Fitting a minibinder to a DUF3782 protein

The surface this binder covers is mostly helical, with exposed hydrophobic side chains lying beside several acidic ones. It belongs to a DUF3782 domain-containing protein from the TACK group of archaea. The binder has 68 residues in three helices, and it starts with the first two against the target.

Target sequence: MREAKKEFIELLERDEEFRYTVAGFLGLSEILKRLEKLEEGQNKLWEEVKKIWEEVRLIRIDYNRMRKYIRVGFGDLGRALRVTFEDHSASFLEVLLEEPEYTDARIERKVLVHDGEAVEINMFCEDPLVVGEATISIESMEEAEKEVEKLLKRVEIVEKRYGKRPMLVVLSVARPAPGVSRRLEDLAKRHGIKLVLGEEIEEAIAI

Starting binder sequence: SRGRRFYRLQREFLRLLFRAGRRGLGRPDPVAIELARRAVDVIENSGDDETAERLFEAAIARLERLLQ

All structures and outcomes here are computed predictions, not measurements. Each round mutates the current lead, the best design so far. Residues belong to the binder unless marked as the target's.

Round 1. Going by predicted binding, would I regret ordering Arg11 to Tyr, Leu14 to Asn and Gly21 to Ile?

Result: Probably; predicted binding gets far worse. Arg11 forms a salt bridge with target Glu94 and hydrogen bonds with target Ser91 and the Ile107 backbone, while Leu14 rests on target Val83, Asp87, His88 and Ser91. The variant cannot be placed reliably, plausibly because it loses both a charged and a hydrophobic anchor.

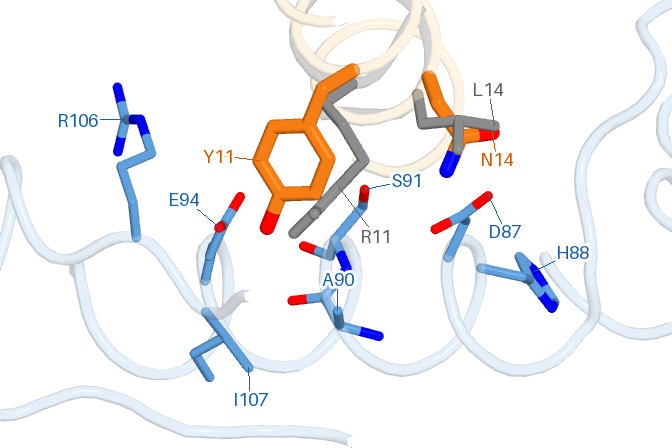
Arg11 to Tyr and Leu14 to Asn, with old side chains gray, new ones orange, and target residues including Asp87, Ser91 and Glu94 blue. Here and below, any dashes link polar atoms that lie close in one sampled model; the discussion ignores those that don't recur across predictions.

Round 2. Is modelled binding tighter or looser after Arg11 to Met, Arg15 to Tyr and Ala36 to Gln?

Result: Looser, as modelled. Both arginines pair with target Glu94, and neither replacement is charged. The binder adopts a different pose, with Met11 against target Phe74 and Val95, and neither Tyr15 nor Gln36 holding a contact.

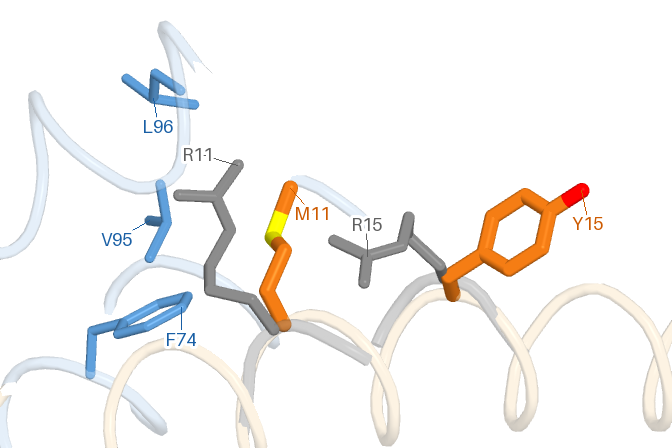
Arg11 to Met and Arg15 to Tyr, with target Phe74, Val95 and Leu96.

Round 3. Are Leu14 to Lys, Arg27 to Ala and Pro28 to Ala predicted to improve on the current lead?

Result: No, a large step backward is predicted, and no dependable pose emerges. Lysine probably puts a charge where Leu14 fits closely against the target, though the two loop mutations also remove side chains near target Tyr69.

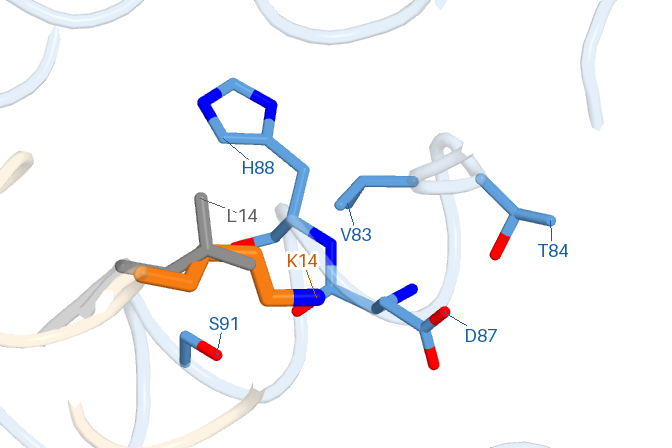
Leu14 to Lys, with target Val83, Asp87, His88 and Ser91.

Round 4. Are Leu17 to Tyr, Arg22 to Gln and Glu44 to Asp expected to increase affinity?

Result: No; little change is expected, and the lead stays. Tyr17 covers target Tyr69 and Gly73 as well as Leu77, and Asp44 preserves the salt bridge to target Arg82. Gln22 trades salt bridges with target Glu98 and Glu99 for a hydrogen bond to the latter. New salt bridges elsewhere may offset that loss.

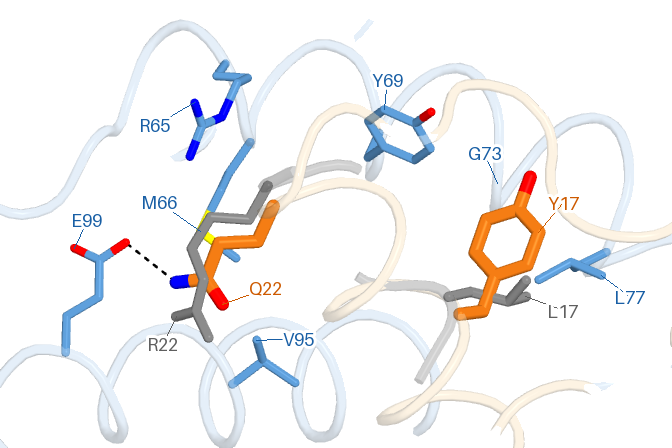
Arg22 to Gln and Leu17 to Tyr, with target Met66, Tyr69, Leu77 and Glu99.

Round 5. How does the variant with Tyr7 to His, Val31 to Ile and Thr51 to Leu stack up against the current lead?

Result: Ahead of it in predicted binding, so all three mutations carry forward. His7 touches and hydrogen bonds to target Asp87 just as tyrosine does, positions 31 and 51 make no lasting contact, and Arg22 loses its salt bridge to target Glu99. The contacts do not explain the gain.

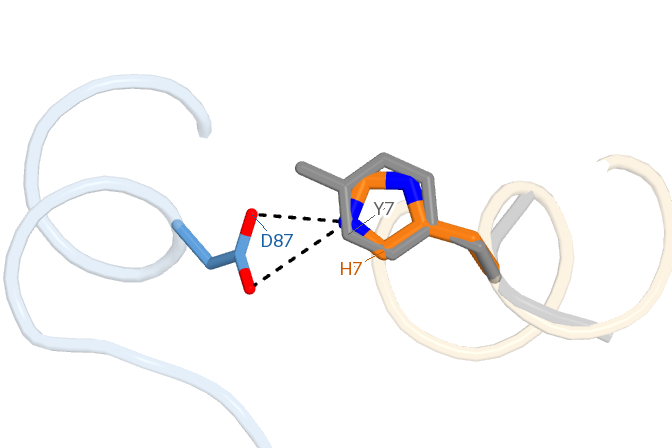
Tyr7 to His, with target Asp87.

Round 6. Would I regret ordering Arg11 to Asp, Phe13 to Ile and Ile33 to Val?

Result: Probably; computed binding is far worse, with no trustworthy pose. Arg11 pairs with target Glu94 and Glu108 in this lead, so aspartate would likely be repelled. The other mutations shrink side chains that cover target Leu81 and Leu77.

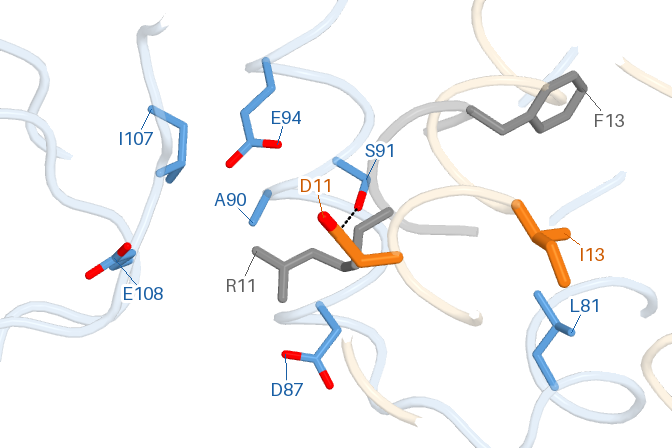
Arg11 to Asp and Phe13 to Ile, with target Leu81, Glu94 and Glu108.

Round 7. Tighter or looser after Arg15 to Pro, Phe18 to His and Arg54 to Lys?

Result: Much looser, by prediction, and the binder's placement becomes uncertain. Proline removes a salt bridge to target Glu94 and may distort the first helix. Histidine is more polar than Phe18, which lies against target Phe92 and Val95. Arg54 has no steady contact to lose.

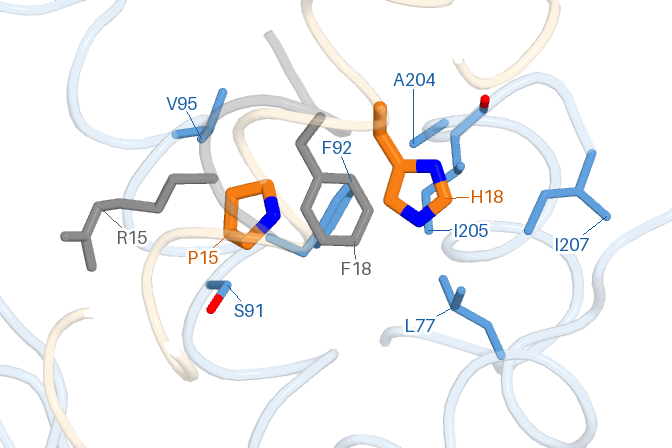
Phe18 to His and Arg15 to Pro, with target Ser91, Phe92 and Val95.

Round 8. Are Arg11 to Ile, Glu44 to Gln and Arg62 to Leu predicted to be an improvement?

Result: No, predicted binding falls sharply. In a shifted pose, Ile11 touches target Val83 and Asp87 but cannot supply arginine's hydrogen bonds or salt bridges. Gln44 meets target Arg82 without pairing charges, and position 62 stays off the interface. The lost polar interactions are the likely cost.

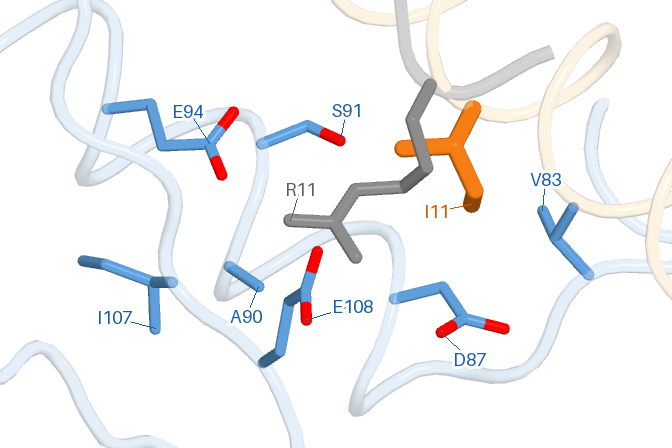
Arg11 to Ile, with target Val83, Asp87, Glu94 and Glu108.

Round 9. Is affinity expected to rise with Arg15 to Val, Phe18 to Tyr and Pro28 to Val?

Result: Yes, an increase is expected, and this becomes the current lead. The pose shifts and engages the target's C-terminal end. Tyr18 keeps phenylalanine's contacts, adds a hydrogen bond to target His88 and reaches target Ile201, Ala204 and Ile205. Val28 meets target Ala206, whose backbone now hydrogen bonds to that of Leu17. Val15 gives up the salt bridge to target Glu94 but removes a positive charge near target Arg106. Any of these could contribute.

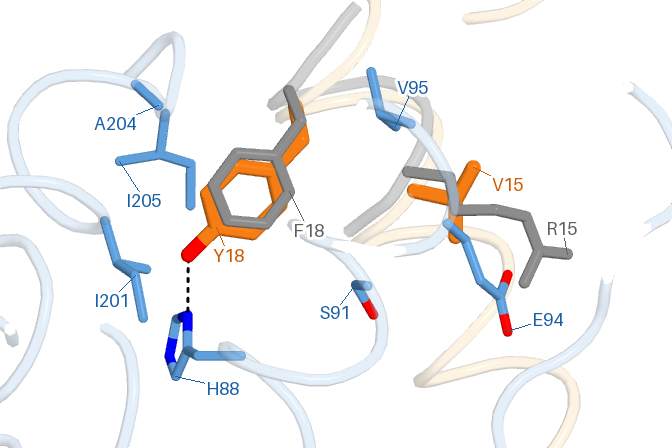
Phe18 to Tyr and Arg15 to Val, with target His88, Glu94, Ile201 and Ile205.

Round 10. How do His7 to Arg, Tyr18 to Val and Arg22 to His together compare with the current lead?

Result: Far behind it in predicted binding, with no reliable pose. Valine seems too short to fill tyrosine's place and cannot hydrogen bond to target His88. The links from His7 to target Asp87 and from Arg22 to target Glu99 are also at risk.

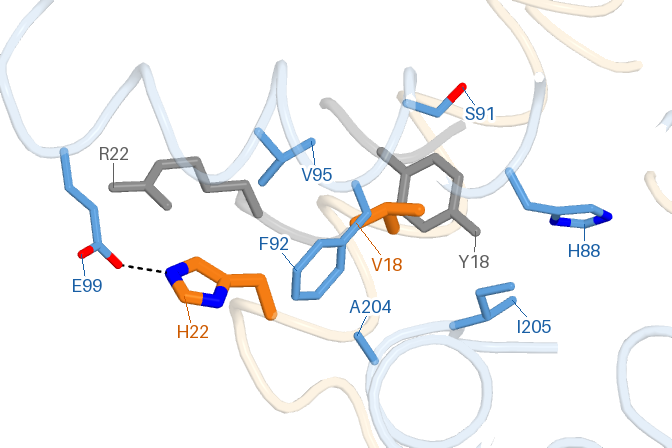
Tyr18 to Val and Arg22 to His, with target His88, Phe92, Glu99 and Ile205.

Round 11. Is a variant with His7 to Asn, Val15 to His and Gly26 to Phe something I'd regret ordering?

Result: Probably; modelled binding gets worse. His15 gains hydrogen bonds to target Glu94 and Glu98, but Asn7 lets go of target Asp87, and Arg11 loses its contacts with target Ala90 and Ser91. Phe26 only grazes target Ile207. The new bonds apparently do not repay the losses.

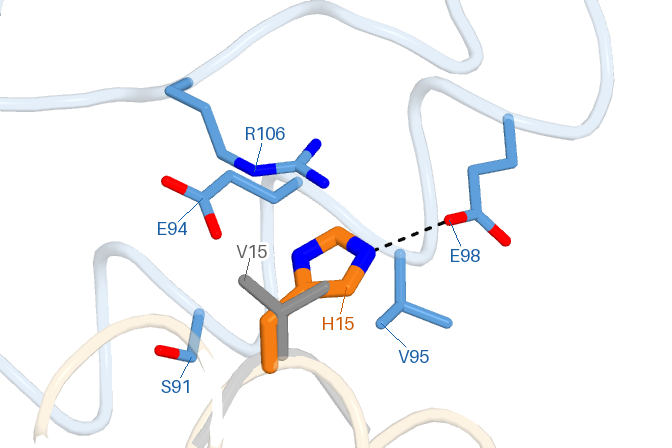
Val15 to His, with target Glu94, Glu98 and Arg106.

Round 12. Tighter or looser after Gln10 to Trp, Arg19 to Lys and Ala36 to Lys?

Result: Far looser, as computed. Gln10 hydrogen bonds to the target backbone at Leu81 and Arg82, whereas Trp10 turns to target Asp87. The pose shifts, perhaps to accommodate the ring, and Phe13, Leu14 and Leu17 all lose contacts. Lys19 keeps the salt bridge to target Glu98, and Lys36 finds no steady partner.

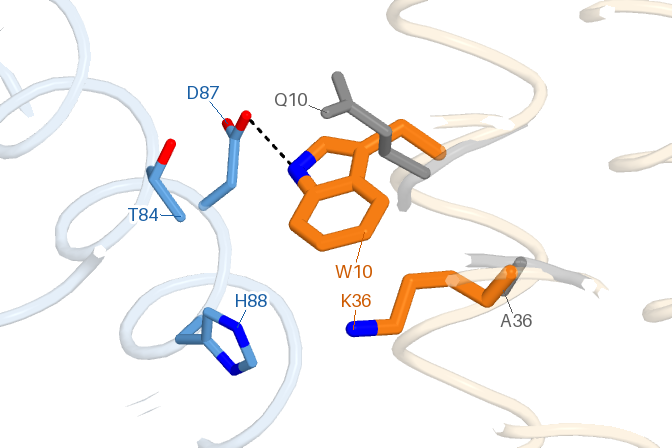
Gln10 to Trp and Ala36 to Lys, with target Thr84, Asp87 and His88.

Round 13. Are His7 to Tyr, Leu17 to Arg and Ala58 to Glu predicted to beat the current lead?

Result: No, the prediction is a long step backward. Arg17 loses leucine's backbone bond to target Ala206 and, despite bonding to the target's Ile205 backbone, brings a probably unwelcome charge against target Leu77 and Ile205. Tyr7 still holds target Asp87, and Glu58 is off the interface.

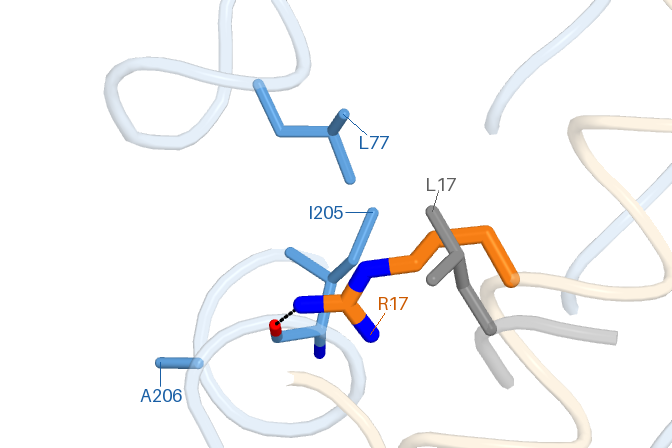
Leu17 to Arg, with target Leu77, Ile205 and Ala206.

Round 14. Should we expect higher affinity from Leu17 to Phe, Arg22 to Leu and Gly26 to Gln?

Result: No; a large decrease is expected. Phe17 leaves target Ile205 and Ala206 for target Leu77, suggesting that shape matters here as well as hydrophobicity. Leu22 still touches target Val95 but cannot pair with target Glu99, and Gln26 makes no lasting contact.

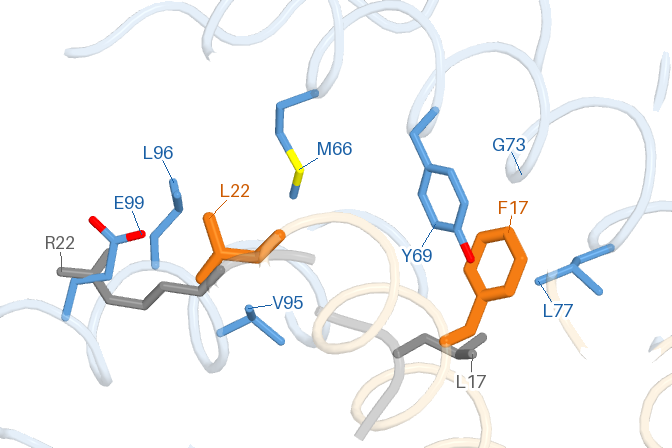
Arg22 to Leu and Leu17 to Phe, with target Leu77, Val95 and Glu99.

Round 15. Where does the variant with Val15 to Tyr, Arg22 to Ala and Arg27 to Phe stand against the current lead?

Result: Behind it in modelled binding. Tyr15 adds a hydrogen bond to target Glu98, but Ala22 forfeits the salt bridge to target Glu99, and Phe27 only brushes target Ile207, on which Arg27 rests. Losing the arginines may outweigh the gain.

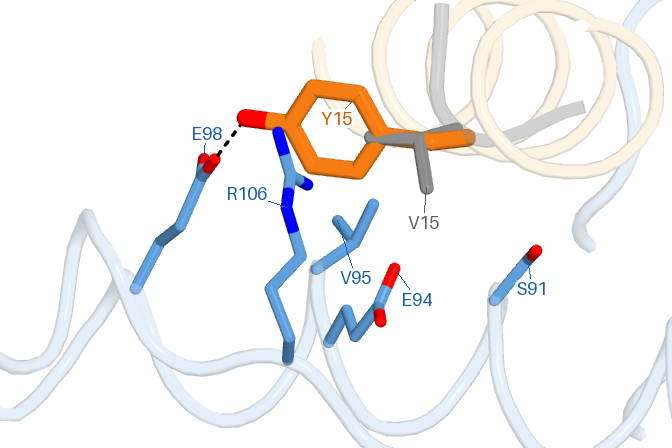
Val15 to Tyr, with target Glu94, Val95 and Glu98.

Round 16. Would I regret ordering Arg11 to Leu, Leu17 to Lys and Leu25 to Pro?

Result: Probably; predicted binding is far worse, and no convincing pose is found. The chemistry looks mismatched twice, with a hydrocarbon facing target Glu94 and a charge facing target Ile205. Proline may also reshape the binder's loop.

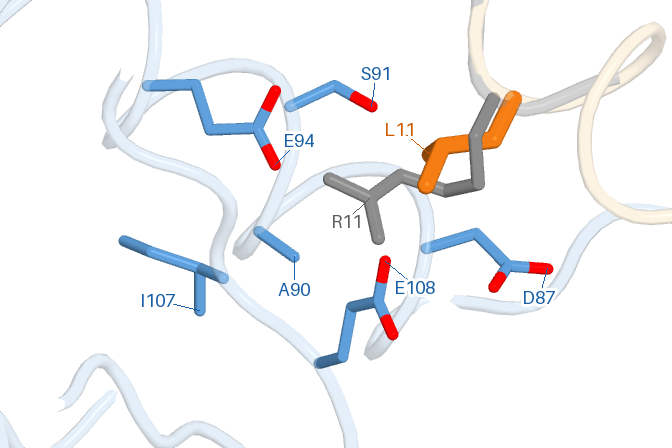
Arg11 to Leu, with target Ser91, Glu94 and Ile107.

Round 17. Tighter or looser after Leu25 to Ile, Arg37 to Val and Ala58 to Glu?

Result: Tighter, by prediction, and all three mutations are kept. Val37 rests on target Ala80 as arginine does, Ile25 still only skims target Ala206, and Glu58 has no steady partner. A small hydrophobic side chain may suit the target's alanine better, but these unchanged contacts leave the gain unexplained.

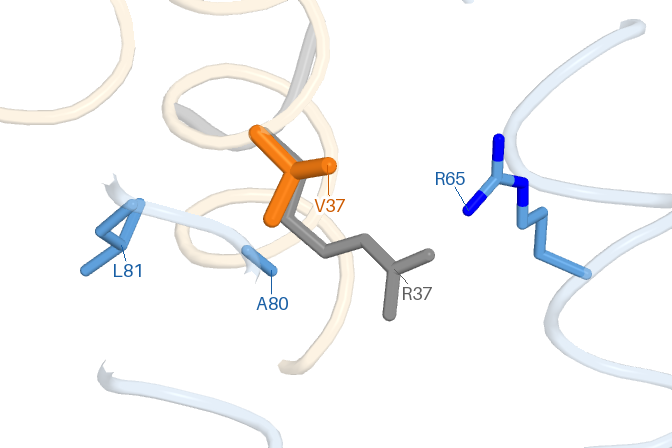
Arg37 to Val, with target Arg65, Ala80 and Leu81.

The best design overall combines the mutations of rounds 5, 9 and 17, and is predicted to bind far better than the starting binder.

Final sequence: SRGRRFHRLQREFLVLLYRAGRRGIGRVDPIAIELAVRAVDVIENSGDDELAERLFEEAIARLERLLQ

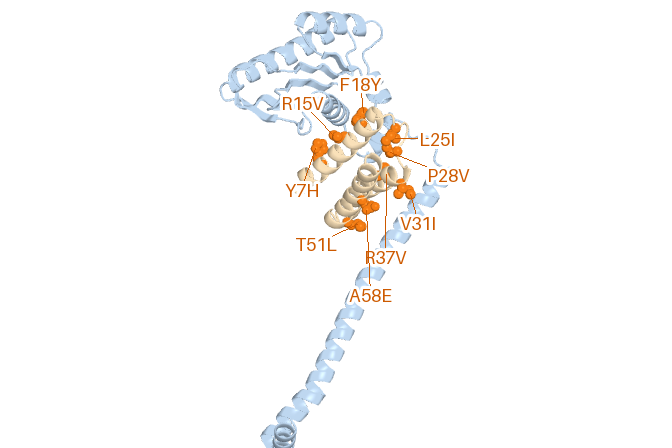
The final complex, with the target pale blue, the binder pale orange and side chains that differ from the start as orange spheres.

The predictions favor a binder whose first helix carries most of the interface, although mutations come in groups, so each preference is an inference. They favor Arg11 reaching target Ser91, Glu94 and the Ile107 backbone; every variant replacing it falls behind. They favor leucine at 14 and 17, and at 18 a tyrosine that joins hydrophobic packing to a hydrogen bond with target His88. Leu17, Tyr18 and Val28 together hold the target's C-terminal end.

Around these, the favored design has His7 on target Asp87, Gln10 on the target backbone, a compact Val15, and Arg19 and Arg22 facing target Glu98 and Glu99. Phe13, Val37 and Val40 cover target Ala80 and Leu81, while an acid at 44 pairs with target Arg82. The predictions argue against polar side chains at 14, positive charges at 17, a smaller residue at 18, bulky rings at 10 or 15, and proline within the first helix.